# Antibody Substitutions at the Surface of a B5 Domain

The target is the B5 domain of the phenylalanine–tRNA ligase beta subunit from *Nitrobacter winogradskyi*. The site is a largely helical surface, bordered by strands and loops, that mixes charged and hydrophobic side chains.

Target sequence: PEDRVIDFPLSEIKRLAAIDVPLVEVRRILGHLGFMVAGSGPVVKVAIPTWRTDVQGKADLVEEIVRIVGVDKVPM

The binder is an antibody Fv, with chains VH and VL, that starts as: VH: EVKLEESGGGLVQPGGSMKLSCVASGFTSNFPFMNWVRQSPEKGLEWVAEIDIGDDDDVTYYAESVKGRFTISSDKSKRSVYLQMNNLRAEDTGIYFCSLYKNGLQYWGQGTLVTVSS VL: QAVVTQESALTTSPGETVTLTCRSSTGALTNPLLANWVQEKPDHLFTGLIGGTSKRNPGVPARFSGSLIGDKAALTITGAQTDDEAIYFCALLLGTDWVFGGGTKLTVL

Structure prediction before any mutation:
Amino acid sequence: PEDRVIDFPLSEIKRLAAIDVPLVEVRRILGHLGFMVAGSGPVVKVAIPTWRTDVQGKADLVEEIVRIVGVDKVPM
Amino acid sequence: EVKLEESGGGLVQPGGSMKLSCVASGFTSNFPFMNWVRQSPEKGLEWVAEIDIGDDDDVTYYAESVKGRFTISSDKSKRSVYLQMNNLRAEDTGIYFCSLYKNGLQYWGQGTLVTVSS
Amino acid sequence: QAVVTQESALTTSPGETVTLTCRSSTGALTNPLLANWVQEKPDHLFTGLIGGTSKRNPGVPARFSGSLIGDKAALTITGAQTDDEAIYFCALLLGTDWVFGGGTKLTVL
């Protein structure tokens, strides 16, 4: 990989945001945001797009995921 | 150069079935998102289905208007995505486009016309 | 159930900056949107412009940029050209569904 790659434990989402998000949903959200996600275990590799200089670490990835999931979870 | 080519459209009566195909070429990465989107004068662009093509299993998503009637599937060896459409209705009439999405990049085919009419 | 709203038509002139917007009927809350932008030219020629809210497709001129402004996704054309005359659609990921707006017809005179 040529871009910056982060090892992303999926458990970080639960730890930092207290929600469970399945890998399928993580991959869909991050993929459409331009990230590349590789792997299928409890820790995946996430390649950070070069235009996302605001994403530096695991907590930033959790924030991106929660931002999208949170919109879906808003009560009607 | 990424190219997408849809086929399989045509005239069909309400209640009928039809299968659309999309052949993708010119990309080297695996695991794209593939979508069917349709366009009609009444509704404009309407997302129909998405397939997340994975190593083991594909994951599929459908618009509410087509759930239970339409099935998106893939054949990785042929670099093809399909849309099986059953119990077709007049409101399913439109131009059906295949689109490919990977790493922030979008590609669209030329469309195939589906007409559902008595 | 969610509706995505775009301006139906905008008119601009060559050299001007124009901003097209895209918002969700359910996106009035605090969070940003995941948006894609696509251009339609005759005859039903669709070209992907912006994915992941802000990423330009290869070959898309730098005058096109995507961003979020408040509760809206925005497509800005800085220095519009006559060949930018087209219909521009946005799509938002709302829950598990992609929802397209009605499209903005941009006229460049």

Every structure and binding effect described here is computed, not measured. Numbering runs sequentially along each chain, without an antibody numbering scheme. Each mutant is made from, and compared with, the best design so far, called the template.

## 1. VH F to M at position 33

VH F33, in CDR-H1, rests against target R28, G31 and H32. With methionine here, the mutant scores below the template. Its pose is uncertain, but a flexible chain may cover this helical patch less well than a flat ring.

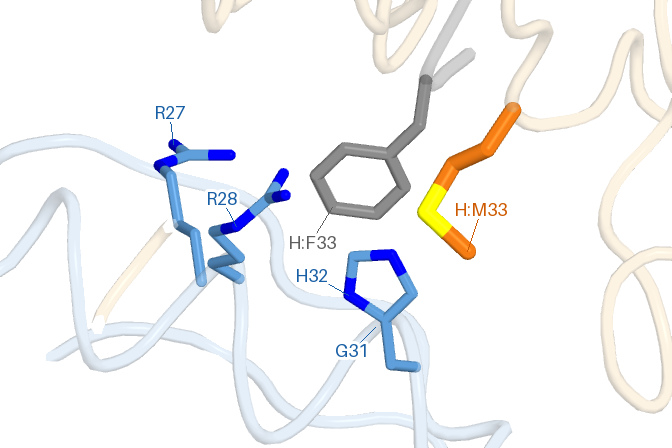
VH F (gray) to M (orange) at position 33, with target R27, R28, G31 and H32 (blue). In every panel, a dashed line is a polar contact in that particular model; only those that persist from model to model count as bonds in the text.

## 2. VH F to N at position 33

Asparagine replaces the same ring over target R28, G31 and H32. The substitution is predicted to destabilize the complex. No reliable placement emerges, though a small polar amide probably gives up hydrophobic packing.

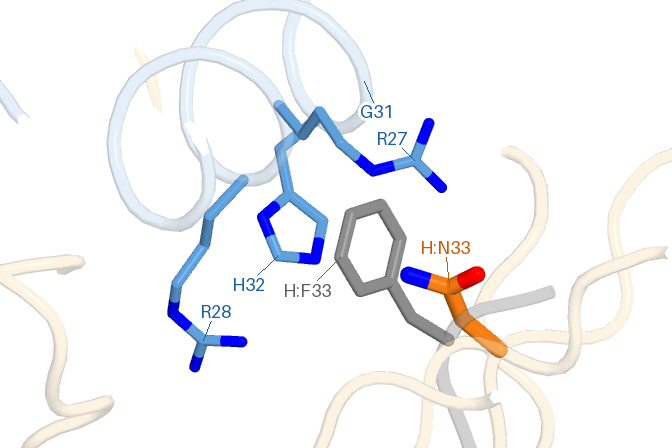
VH F to N at position 33, with target R27, R28, G31 and H32.

## 3. VL G to N at position 52

VL G52, in CDR-L2, only grazes target H32 and L33. Asparagine scores about level with the template, which is kept. The modelled arrangement is too doubtful to show how the added side chain fits.

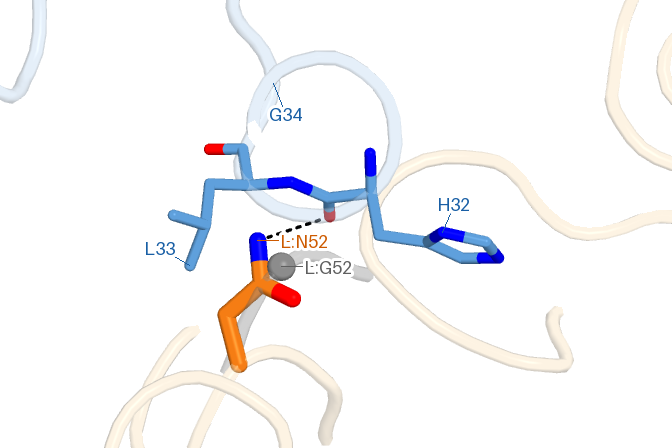
VL G to N at position 52, with target H32, L33 and G34.

## 4. VL L to F at position 34

VL L34, in CDR-L1, nestles against target H32, L33 and I68. The phenylalanine mutant is predicted to bind worse. Its contacts cannot be assigned with confidence; since both residues are hydrophobic, size or shape is the likely difficulty.

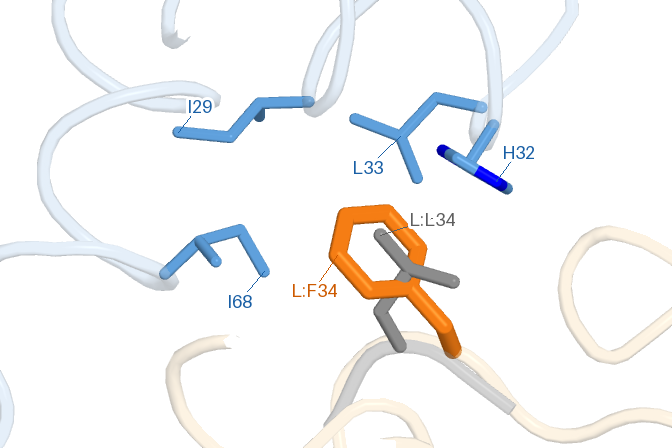
VL L to F at position 34, with target I29, H32, L33 and I68.

## 5. VL L to M at position 29

VL L29, in CDR-L1, makes no lasting contact with the target. Methionine leaves predicted binding essentially unchanged and is not adopted. It also fails to engage the target, which probably explains the indifference.

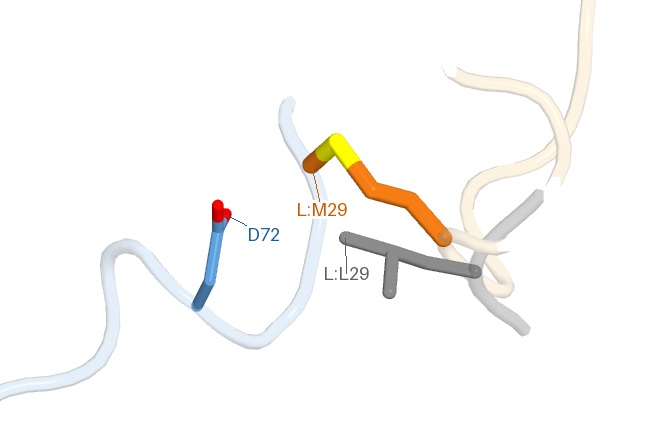
VL L to M at position 29, with target D72 and the old binder overlaid on the new pose.

## 6. VH N to R at position 103

VH N103, in CDR-H3, lightly brushes target G34, M36 and W51. Arginine is predicted to stabilize the complex, and this mutant becomes the template. VH R103 forms a salt bridge with target D3 and lies against target M36. Its length probably serves twice, carrying a positive charge to the acidic loop residue while offering a nonpolar stem for packing.

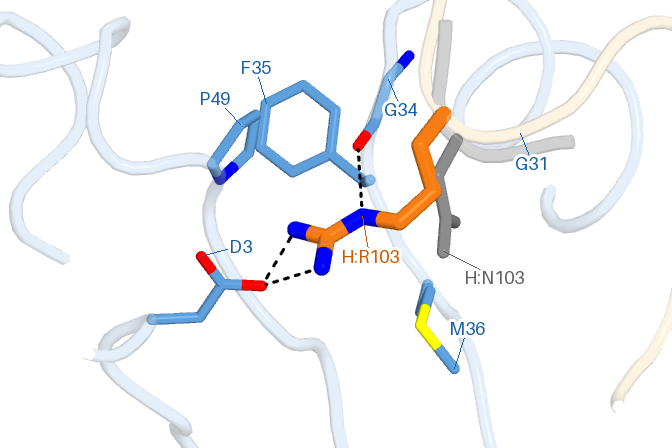
VH N to R at position 103, with target D3, G31, G34, F35, M36 and P49.

## 7. VL K to F at position 55

VL K55, in CDR-L2, lies against target W51. Phenylalanine here scores below the template. The ring still meets target W51, while VH R103 trades its contact with target M36 for one with that tryptophan. This rearrangement may be the cost, or lysine's charge may suit the aromatic surface better.

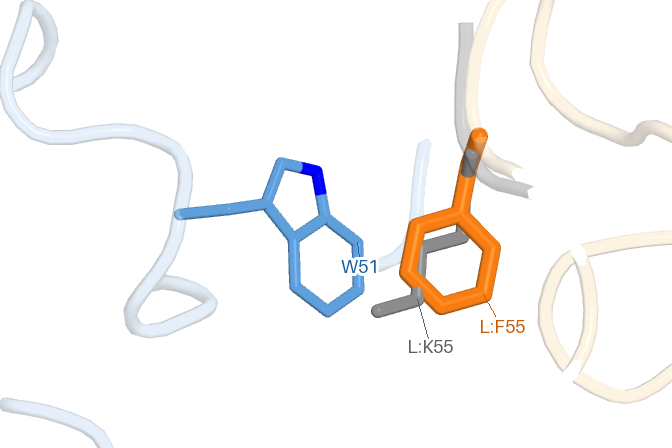
VL K to F at position 55, with target W51.

## 8. VH D to M at position 52

VH D52, in CDR-H2, forms a salt bridge with target R27. The methionine mutant is predicted to bind better and becomes the template, retaining VH R103. VH M52 spreads across target V24, R27 and R28. Arginines have hydrocarbon stems as well as charged tips, and covering these alongside a valine plausibly outweighs the lost ion pair.

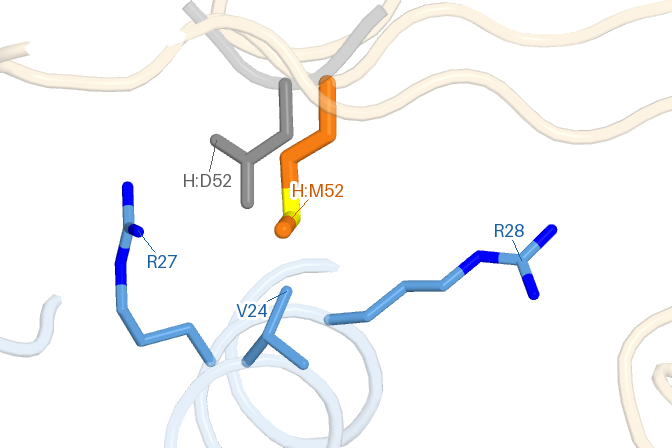
VH D to M at position 52, with target V24, R27 and R28.

## 9. VL L to N at position 93

VL L93, in CDR-L3, makes only glancing contact with target R28 and I68. Asparagine is predicted to destabilize the complex. It gains a hydrogen bond to target H32, and VH R103 gains packing against target G34, so the contacts do not explain the result. Removing water from the amide may cost more than the bond returns.

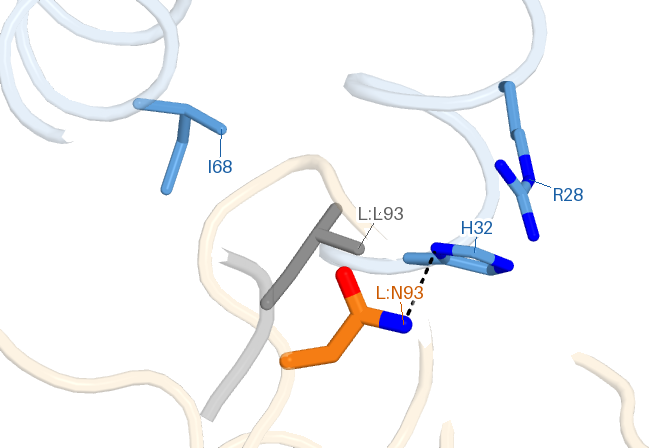
VL L to N at position 93, with target R28, H32 and I68.

## 10. VL L to Q at position 33

VL L33, in CDR-L1, just reaches target R67 and I68. Glutamine scores on a par with the template, so leucine stays. The new contacts are equally faint, suggesting that little depends on the choice between these side chains.

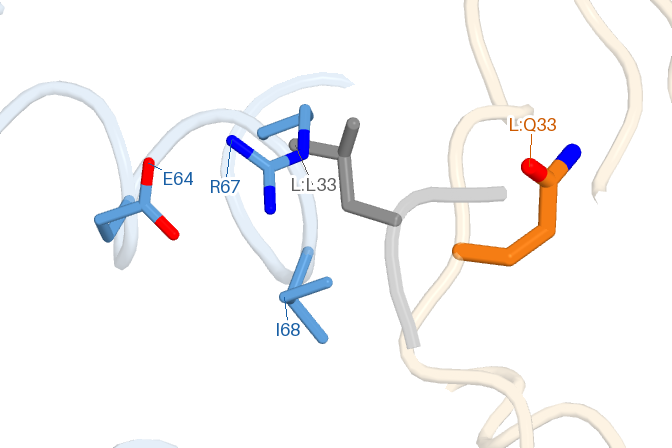
VL L to Q at position 33, with target E64, R67 and I68.

## 11. VH E to N at position 50

VH E50, in CDR-H2, makes a salt bridge with target R28 and a hydrogen bond to target H32. The asparagine mutant scores far below the template. It has no dependable pose, but a shorter, neutral side chain cannot form the salt bridge and may miss the histidine too.

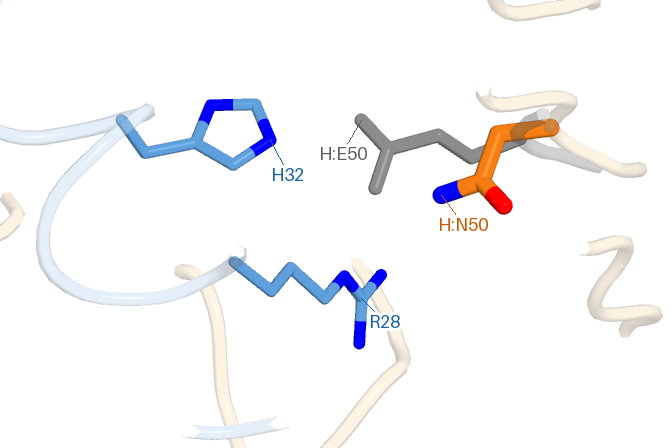
VH E to N at position 50, overlaid on the earlier pose, with target R28 and H32.

## 12. VH E to D at position 50

Aspartate now replaces the glutamate that links target R28 and H32. This mutant is predicted to bind far worse, and its geometry is unresolved. Aspartate keeps the charge but is one methylene shorter, which suggests that the carboxylate must also be precisely placed.

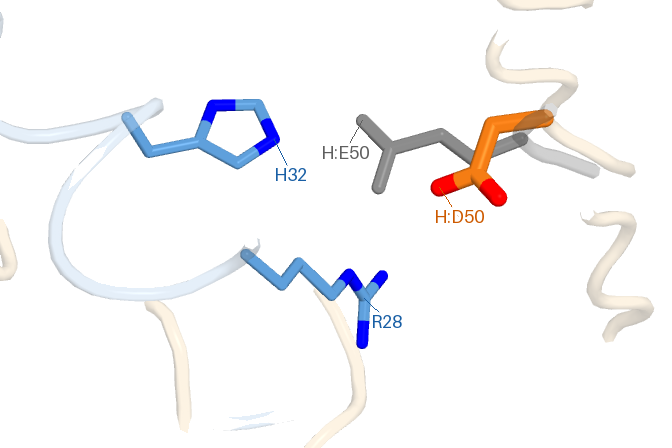
VH E to D at position 50, overlaid on the earlier pose, with target R28 and H32.

## 13. VL S to T at position 54

VL S54, in CDR-L2, skims target W51. Threonine makes no appreciable difference to predicted binding, and the template stands. Contact remains marginal, so the extra methyl group apparently finds little to cover.

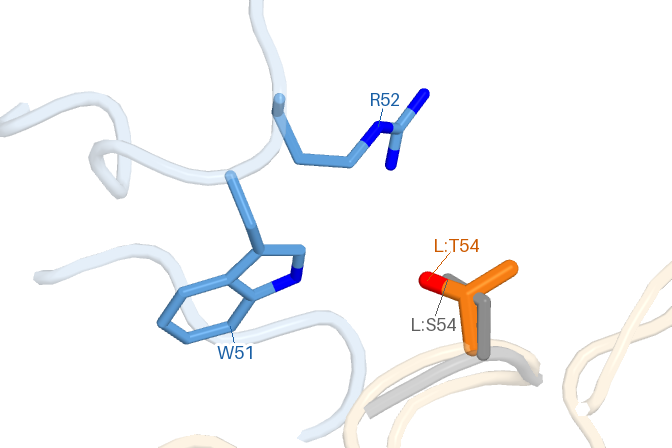
VL S to T at position 54, with target W51 and R52.

## 14. VH F to S at position 33

Serine takes the place of the VH F33 ring that covers target R28, G31 and H32. The substitution is predicted to destabilize the complex greatly. No trustworthy pose results, but serine is smaller than methionine or asparagine and presumably preserves even less of the ring's packing.

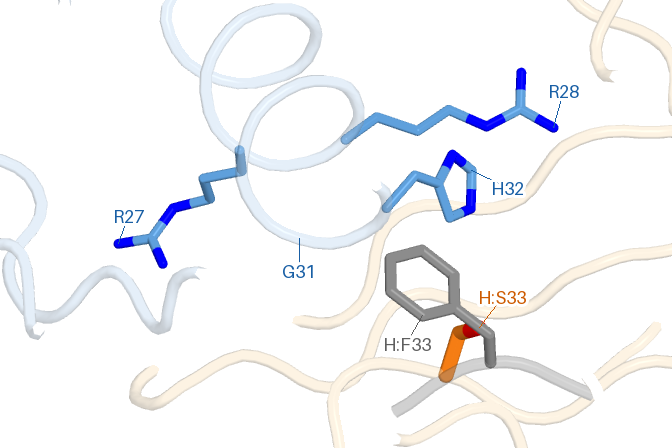
VH F to S at position 33, with target R27, R28, G31 and H32.

## 15. VH Y to I at position 101

VH Y101, in CDR-H3, presses against target H32 and hydrogen-bonds to its backbone. Isoleucine scores above the template and is carried forward with VH M52 and R103. It keeps the packing without the hydrogen bond, while VH R103 gains contact with target G34. The smaller, branched residue may let the loop settle more closely.

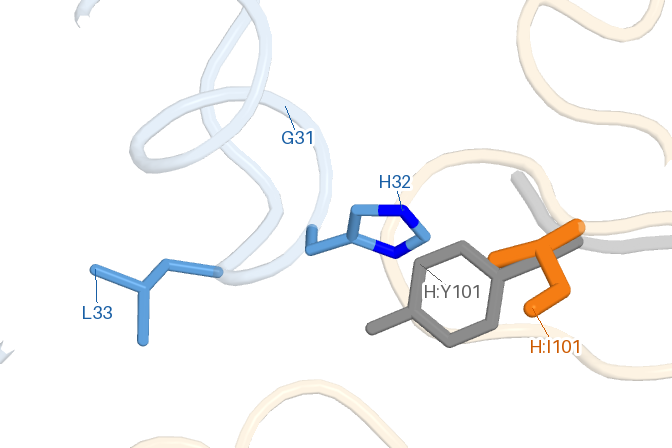
VH Y to I at position 101, with target G31, H32 and L33.

## 16. VH E to L at position 50

Leucine replaces VH E50, the polar partner of target R28 and H32. The mutant is predicted to bind far worse than the template. Its placement is uncertain, but leucine can supply neither polar interaction. Together with asparagine and aspartate, it suggests a need for both charge and reach.

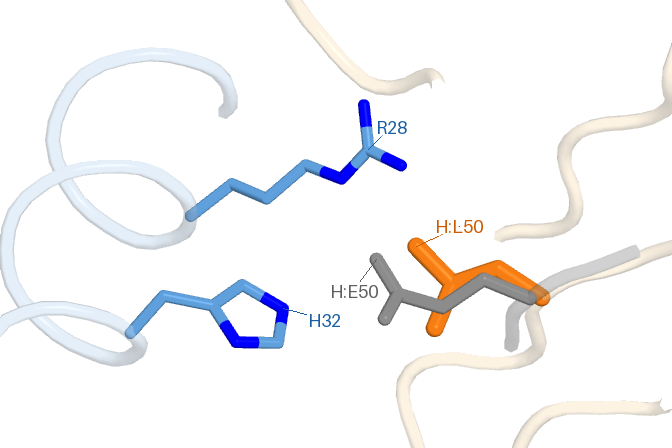
VH E to L at position 50, overlaid on the earlier pose, with target R28 and H32.

## The final design

The best design combines three VH substitutions: D to M at position 52, Y to I at position 101, and N to R at position 103. It is predicted to bind far better than the starting Fv, and its interface is modelled with confidence.

Final sequence: VH: EVKLEESGGGLVQPGGSMKLSCVASGFTSNFPFMNWVRQSPEKGLEWVAEIMIGDDDDVTYYAESVKGRFTISSDKSKRSVYLQMNNLRAEDTGIYFCSLIKRGLQYWGQGTLVTVSS VL: QAVVTQESALTTSPGETVTLTCRSSTGALTNPLLANWVQEKPDHLFTGLIGGTSKRNPGVPARFSGSLIGDKAALTITGAQTDDEAIYFCALLLGTDWVFGGGTKLTVL

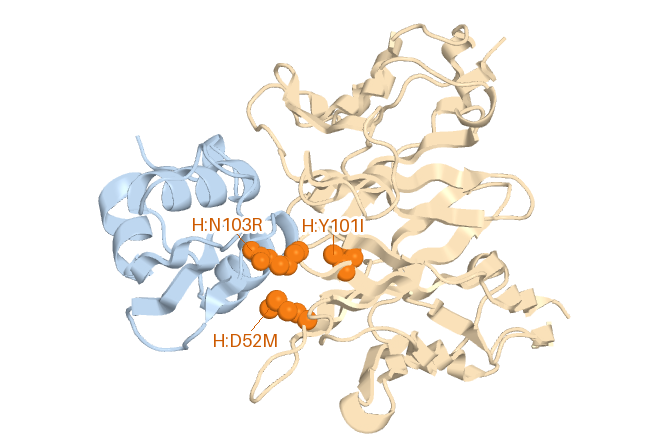
The final complex, with the target pale blue, the binder pale orange and the substituted side chains as orange spheres.

## What this target wants from a binder

The predictions favor an interface centered on target R28 and H32. A full-length glutamate at VH 50 engages both, and an aromatic ring at VH 33 covers them. Around target H32, aliphatic residues at VH 101 and VL 34 are preferred to the aromatic alternatives compared. VL W98 also contacts target H32, while VH Y61 and the VL T96 backbone meet target R28, although these positions are untested.

Beyond this center, the predictions favor a flexible hydrophobic residue at VH 52 against target V24, R27 and R28, a long positive side chain at VH 103 reaching target D3, and lysine over phenylalanine at VL 55 beside target W51. The substitutions tried at VL 29, 33, 52 and 54 make little computed difference.

The changes to avoid are shortening or neutralizing VH E50, removing the ring of VH F33, enlarging VL L34 and making VL L93 polar. Hydrogen bonds and salt bridges are best judged in their setting: those of VH E50 appear essential to predicted binding, whereas at VH 52 and 101 hydrophobic packing is favored instead.